Side-chain swaps in a nanobody against the Sigma D regulator

The nanobody studied here covered a mostly helical surface of the Sigma D regulator from the Alteromonas/Salinimonas group, where aromatic and aliphatic side chains lie among polar and acidic ones. All structures and effects on binding described below were computed, not measured, and are best read as plausible estimates.

The target sequence, which may be one domain of the protein, was: MLDKLEQLQDQWGGHSTIVDSWLNARQQLLIHYCQLAGLNKTSVSLPEQQQVSEFCNMLMDYLSAGHFEVYELLVSDDDEGLGLKQRVYPLLSATTDSALKFNDDFATELSAVNSRRFDRELAALGEVLEDRFTLEDKLIQHMFEAHGPKHIQRAQQAKSD

The starting nanobody was: QVQLVESGGGLVQAGGSLRLSCAASGFISRTDFMGWYRQAPGKEREFVAAISVSGGRTYYADSVKGRFTISRDNAKNTVYLQMNSLKPEDTAVYYCAVIRLGGVISEEAVDYWGQGTQVTVSS

In silico complex, binder last:
Amino acid sequence: MLDKLEQLQDQWGGHSTIVDSWLNARQQLLIHYCQLAGLNKTSVSLPEQQQVSEFCNMLMDYLSAGHFEVYELLVSDDDEGLGLKQRVYPLLSATTDSALKFNDDFATELSAVNSRRFDRELAALGEVLEDRFTLEDKLIQHMFEAHGPKHIQRAQQAKSD
Amino acid sequence: QVQLVESGGGLVQAGGSLRLSCAASGFISRTDFMGWYRQAPGKEREFVAAISVSGGRTYYADSVKGRFTISRDNAKNTVYLQMNSLKPEDTAVYYCAVIRLGGVISEEAVDYWGQGTQVTVSS
Repeated sequence: MLDKLEQLQDQWGGHSTIVDSWLNARQQLLIHYCQLAGLNKTSVSLPEQQQVSEFCNMLMDYLSAGHFEVYELLVSDDDEGLGLKQRVYPLLSATTDSALKFNDDFATELSAVNSRRFDRELAALGEVLEDRFTLEDKLIQHMFEAHGPKHIQRAQQAKSD
Repeated sequence: QVQLVESGGGLVQAGGSLRLSCAASGFISRTDFMGWYRQAPGKEREFVAAISVSGGRTYYADSVKGRFTISRDNAKNTVYLQMNSLKPEDTAVYYCAVIRLGGVISEEAVDYWGQGTQVTVSS
């Protein structure tokens, strides 16, 4: 996940401040996920509530930025973009629902949860996030192919016509 | 079941200010957003601003950034839109909304709409 993210940031960087900030938020989310997952490797105890609450807050920031700001920037207003939207958005919604459930279960109260349940649910969230990032990367790649390096692509197409 | 009641609309001169309020009754999930959409005559309804129910996250349409501020009073279950430096193009019916994050990525993500309040900005 981190290696793919760094490659996308290198490709996309500088084209949109909103998209750049969002991809940086994804990177920070992944770093904190790994810290939570690592903290539970050798212990039967739950992590500190503050650490889980901070991660869940970052998760909600990431999800909402996508919803309100980013996805509309990534999908073109043409037949290809509409088709991509129809294939991808329902699957994004399913991953959102899974992430919201994790937030509801753990963001504010861990005291009724044992560490085995937390570890299982955190691992399941990791799989959900991997699926979500793959879907979002399809949107990013679509927009890169449509707009960047858009001048070269459009100039080459105009010469061929 | 959620009901949303907007208030604070009216007529104002360009450059002026208005503050819209939206009182909500009923249950709203902590992962939801409350916000504002607007519809000018002959135009599609468009997003204006949203705030998370927890109050920590705000989003604005580009056309209103720096001029509008959304806020929430959790004790009163009320959302406010402070609109400064108003322009004639801000003239619209403003709708309060409850927005599900887990829904589709569009206007269809709105679970509940208010009745709307008219804002008219004269030149």

Residues are numbered sequentially along each chain, not by an antibody scheme, and every swap was made in the binder. At the start, the binder's F33, F47, A50, Y59 and I99 gathered around the target's F68. The binder's CDR2 lay against target M60, D61 and S64, while CDR3 reached across to target Y71, Y89 and S93.

1. The first candidate combined L101Y, G102L and I105Y in CDR3 and ranked far lower than the starting design. The binder's L101 had rested against target L63, S64, H67 and L100, G102 had skimmed the neighboring helix, and I105 had met target Y71 and Y89. The candidate could not be placed reliably, so its new contacts were unknown. Every swap added bulk, which suggested crowding, and none was kept.

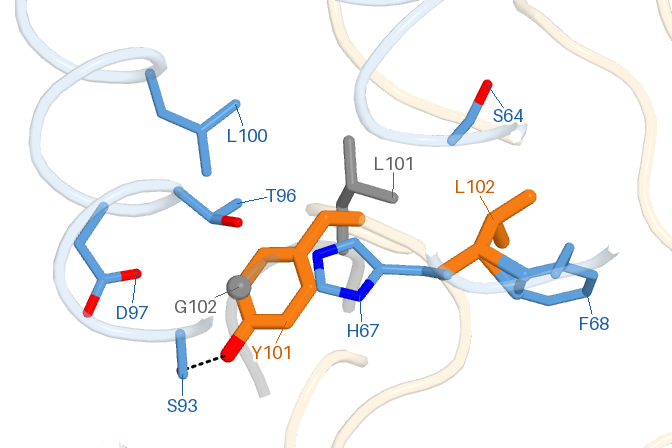
L101Y and G102L are shown near target H67, T96 and L100, with old side chains in gray, new ones in orange and target residues in blue. These views use one predicted model apiece and draw its polar contacts as dashes; a bond that most other predictions lack is treated as absent in the text.

2. Pairing I99V with L101E, both in CDR3, was predicted to weaken binding severely, and the starting design stayed. The binder's I99 had leaned on target F68, and valine offered one carbon less to that ring. Glutamate brought a charge to the place where leucine had met target L63 and L100. No dependable complex emerged, but the cost of shielding a carboxylate from water was a plausible cause.

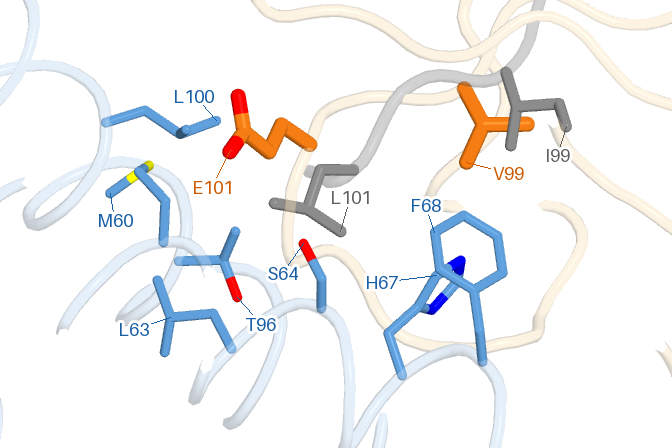
L101E and I99V are shown with target L63, H67, F68 and L100.

3. R57K in CDR2 and A109T in CDR3 gave a better predicted binder, which became the best design so far. The binder's R57 had lain against target M60 and formed a salt bridge with D61, whereas lysine only grazed D61 and S64. Threonine, larger than alanine, turned a glancing approach to target H67 into real packing. Elsewhere, binder R30 gained a hydrogen bond to target N103, T31 settled against the same residue, and binder L101 reached F68. These gains may have outweighed the lost salt bridge, although neither swap was tested alone.

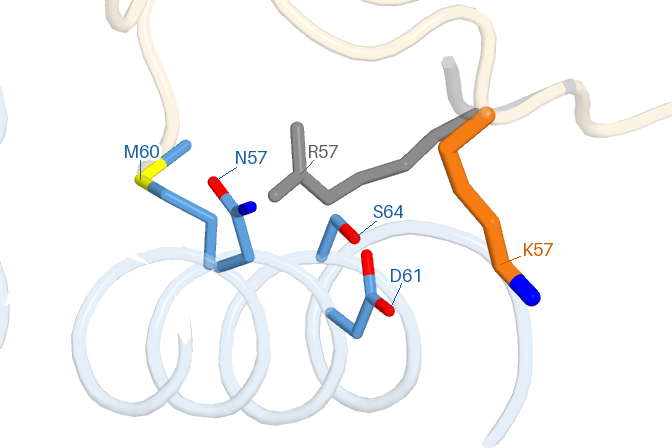
R57K is shown beside target N57, M60, D61 and S64.

4. F33N in CDR1 together with G102R in CDR3 was expected to hurt binding badly and was dropped. The binder's F33 had covered target S64 and F68, and a small polar amide was an unlikely substitute for its ring. The backbone of G102 had been hydrogen-bonded to target H67, a close approach that may have left little room for arginine. With the binding mode now uncertain, the two effects could not be separated.

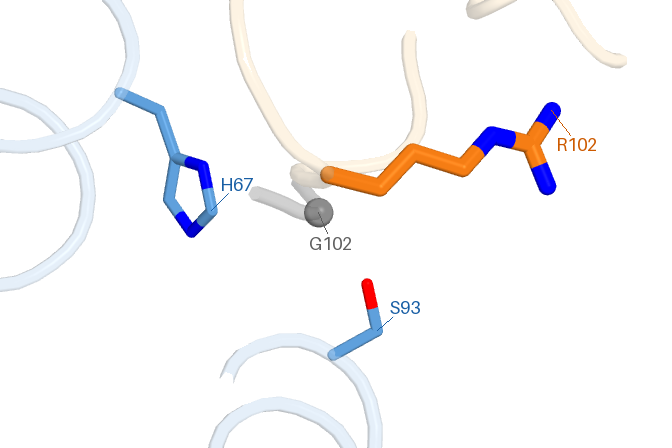
G102R is shown with target H67 and S93.

5. A candidate with S29N, T31N and F33M, all in CDR1, also ranked far below the best design so far. The binder's S29 had only brushed target D104, but T31 had fitted against M60, L100 and N103. Asparagine lacks threonine's methyl group, and methionine, though nonpolar, lacks the flat face that F33 had presented near target F68. Either loss might explain why no convincing complex was found, and all three swaps were discarded.

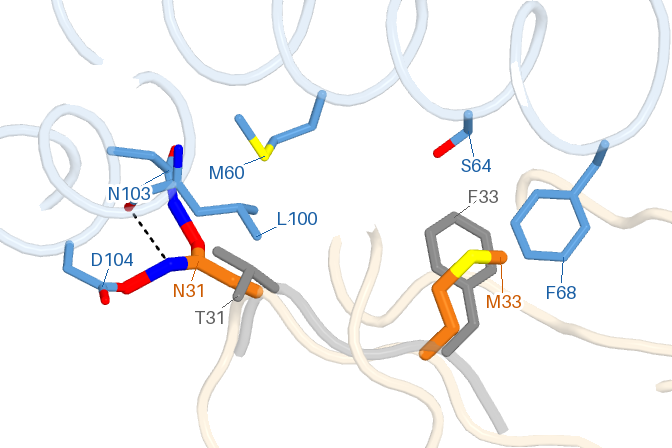
T31N and F33M are shown among target M60, F68, L100 and N103.

6. The CDR3 swaps L101M, G103P and V104M were predicted to be tolerated, leaving the ranking about level and the best design so far unchanged. Methionine at binder position 101 kept leucine's contacts with target L63 and S64 but gave up H67, F68 and L100. Proline, which has no backbone NH, lost glycine's hydrogen bond to target S93 and rested on Y89 instead. The longer M104 retained Y89 and extended to target E72, while binder R30 and T31 let go of target N103. New packing at the loop's tip appeared to offset the losses.

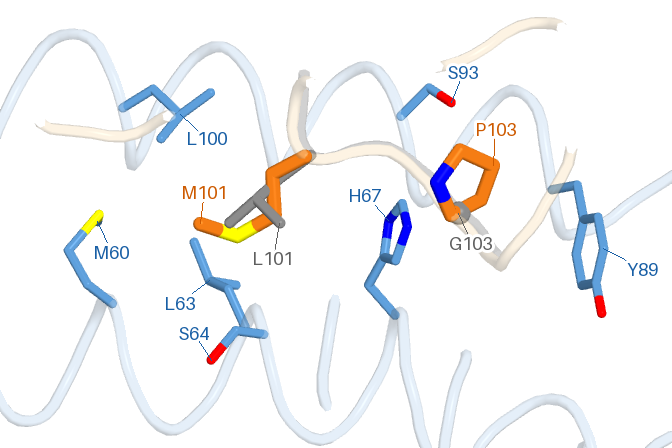
L101M and G103P are shown with target L63, S64, Y89 and S93.

7. Combining A50G in CDR2 with L101M and T109P in CDR3 produced a much poorer predicted binder, which had no reliable placement and was set aside. Glycine removed the methyl group that binder A50 had held against target F68. Proline replaced the threonine that had met target H67, and it would also have constrained the backbone. Because L101M had been tolerated in different company in candidate 6, suspicion fell more on the other two swaps.

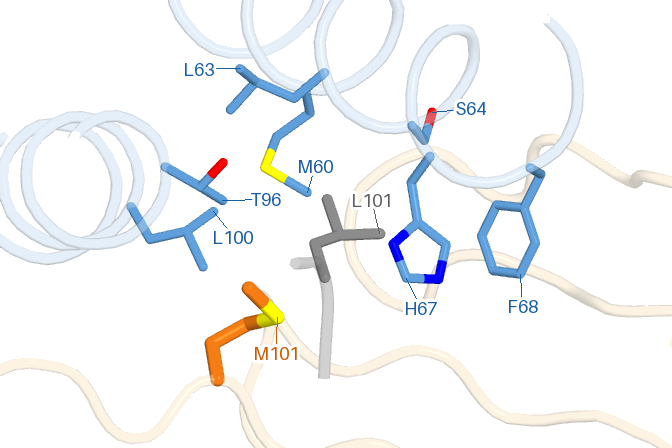
L101M, with the variant laid onto the earlier design's pose, is shown near target L63, H67, F68 and L100.

8. F33L in CDR1 with L101F in CDR3 was predicted to be highly damaging and was not retained. In effect, an aromatic ring moved from one binder position flanking target F68 to another, and the complex could no longer be modelled with confidence. Leucine may have covered F68 less well, or the rigid ring may have fitted poorly among target L63, H67 and L100. Preserving hydrophobic character was apparently not enough.

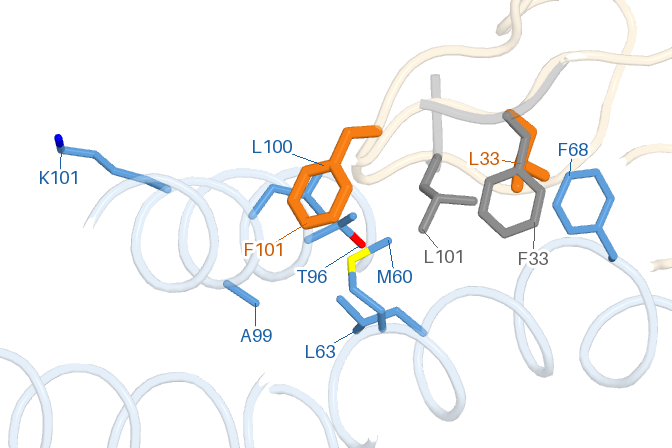
L101F and F33L, with the variant laid onto the earlier design's pose, are shown with target M60, L63, F68 and L100.

9. With K57T in CDR2 and I99R in CDR3, the candidate ranked far lower, and the best design so far stood. The binder's K57 had made only light contact with target D61 and S64, so threonine seemed to sacrifice little direct contact. Arginine, however, put a long charged chain where isoleucine had lain against target F68. That seemed the likelier culprit, although there was no trustworthy structure to confirm it.

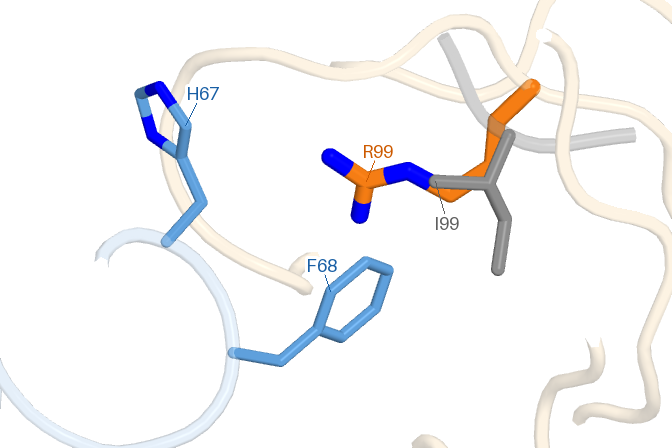
I99R is shown next to target H67 and F68.

10. I99V and L101R in CDR3 were expected to weaken binding sharply, and neither was carried forward. As in candidate 2, the side chain facing target F68 was shortened and the leucine lying against target L63 and L100 became charged, this time positively. Again the binder found no well-defined position. The largely nonpolar site probably disfavored either charge, but I99V was present both times and could have contributed.

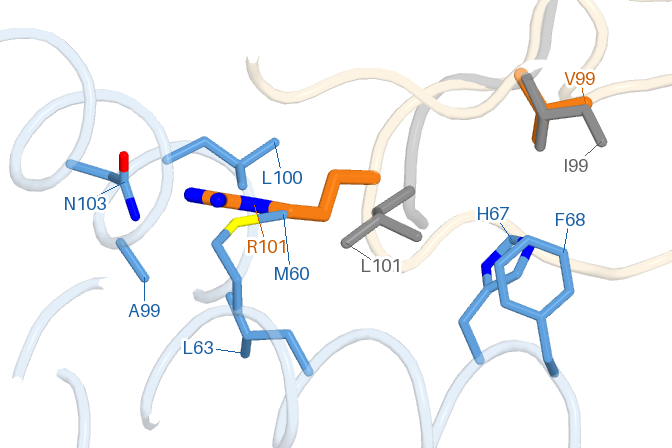
L101R and I99V, with the variant laid onto the earlier design's pose, are shown with target L63, H67, F68 and L100.

11. The CDR1 pair T31V and F33N made a far poorer predicted binder and was rejected. Valine preserved the shape of the threonine that had touched target M60, L100 and N103, but lacked its hydroxyl. Asparagine again removed the ring beside target S64 and F68, and the placement became unreliable. Every candidate that replaced F33 had fared badly, which implied a need for that ring, though each carried other swaps too.

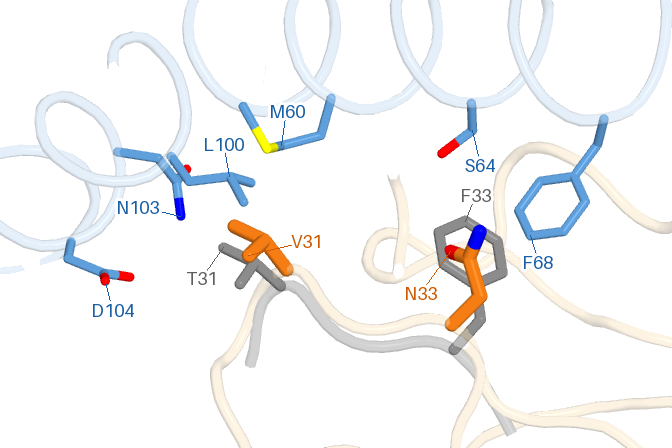
T31V and F33N are shown with target M60, S64, F68 and N103.

12. G55N in CDR2 and V104T in CDR3 were predicted to strengthen binding, and this candidate became the best design so far. The binder's G55 had had no lasting contact with the target, whereas asparagine hydrogen-bonded to target N57 and D61. An amide, able both to donate and to accept hydrogen bonds, suited this polar edge. Threonine kept valine's packing against target Y89, and its backbone gained a hydrogen bond to H67. Both positions added contacts, so the credit could not be divided.

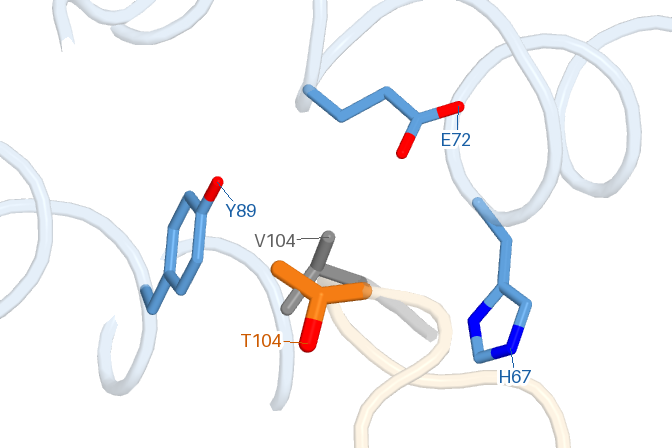
V104T is shown with target H67, E72 and Y89.

13. S54G and K57R in CDR2, with G103V in CDR3, ranked higher again and were carried forward together. Binder position 54 had no consistent contact before or after. The returning arginine restored the salt bridge to target D61, which lysine had merely approached. Where glycine had hovered near the surface, valine nestled among target Y71, Y89, L92 and S93, a mostly hydrophobic group suited to a branched side chain. Binder L101 also gained contact with target L100, and T104 with Y71, although T104 lost its backbone hydrogen bond to H67 and I105 its packing there.

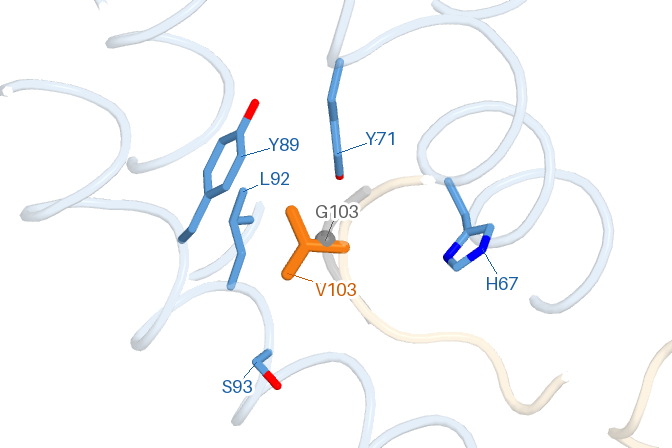
G103V is shown among target Y71, Y89, L92 and S93.

14. N55R in CDR2 with V103G in CDR3 was predicted to weaken binding, so candidate 13 remained the best design so far. Arginine preserved the hydrogen bond and packing with target N57 and exchanged the hydrogen bond to D61 for a salt bridge. Glycine, however, gave up valine's close fit against target Y71, Y89, L92 and S93. Binder I105 regained H67, but S29, R30 and T31 lost their contacts with target D104, T108 and N103, respectively. Together with candidate 13, this pointed toward the value of valine, without isolating it.

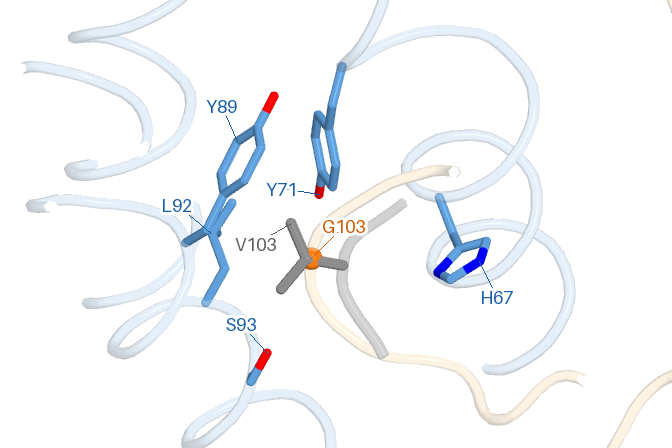
V103G is shown with target Y71, Y89, L92 and S93.

15. L101W and I105F in CDR3 were expected to hurt binding greatly and were not adopted. The binder's L101 had been surrounded by target M60, L63, S64, H67, F68 and L100. I105 had lain on F68, with its backbone hydrogen-bonded to that of H67. No credible complex was obtained, and as with the aromatic swaps at these positions in candidate 1, the rings may simply have been too large.

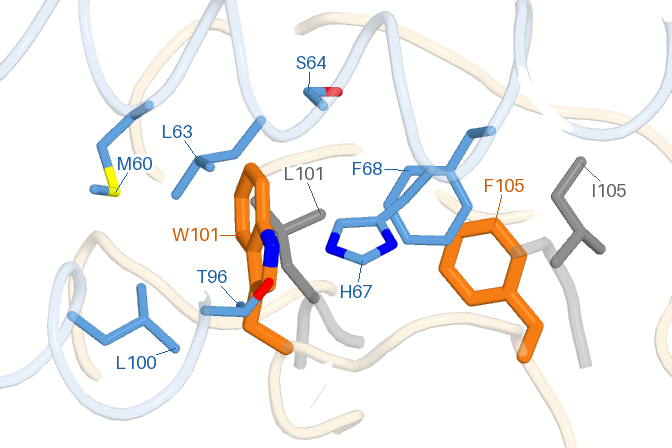
L101W and I105F are shown with target L63, H67, F68 and L100.

The best design overall was candidate 13, which ranked far higher than the start and had a confidently predicted interface. It carried S54G, G55N, G103V, V104T and A109T, with position 57 back at arginine.

Its sequence was: QVQLVESGGGLVQAGGSLRLSCAASGFISRTDFMGWYRQAPGKEREFVAAISVGNGRTYYADSVKGRFTISRDNAKNTVYLQMNSLKPEDTAVYYCAVIRLGVTISEETVDYWGQGTQVTVSS

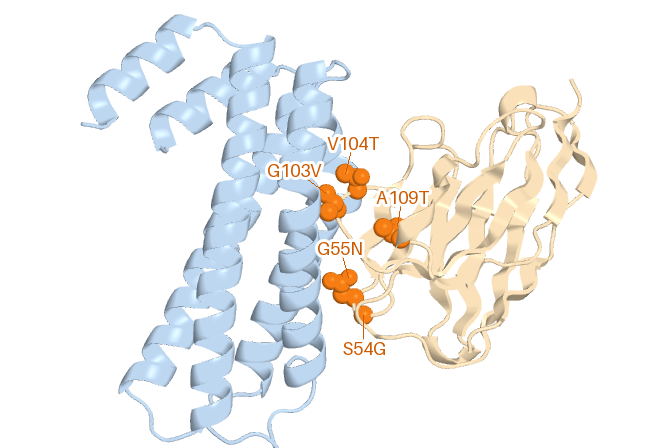
The whole final complex is shown with the target in pale blue, the binder in pale orange and the side chains that differ from the start as orange spheres.

Since swaps always came in groups, the preferences of this target remain inferences. The predictions favored a close, largely nonpolar enclosure of target F68, formed by the binder's aromatic F33, F47 and Y59, small A50, and aliphatic I99, L101 and I105. Binder position 101 appeared to need a medium-sized aliphatic chain, with leucine preserved and methionine tolerated in one setting. In the rest of CDR3, the predictions favored glycine at 102, valine at 103 against target Y71, Y89 and L92, and threonines at 104 and 109 beside target Y89 and H67, respectively.

Around this core, the preferred design used polar partners: binder N55 and R57 for target D61, binder R100 for target D97, and binder S29 for target D104, with T31 resting on target M60, L100 and N103. The predictions argued against replacing the F33 ring, placing charge at binder positions 99 or 101, introducing aromatics at 101 or 105, and adding a large side chain at 102.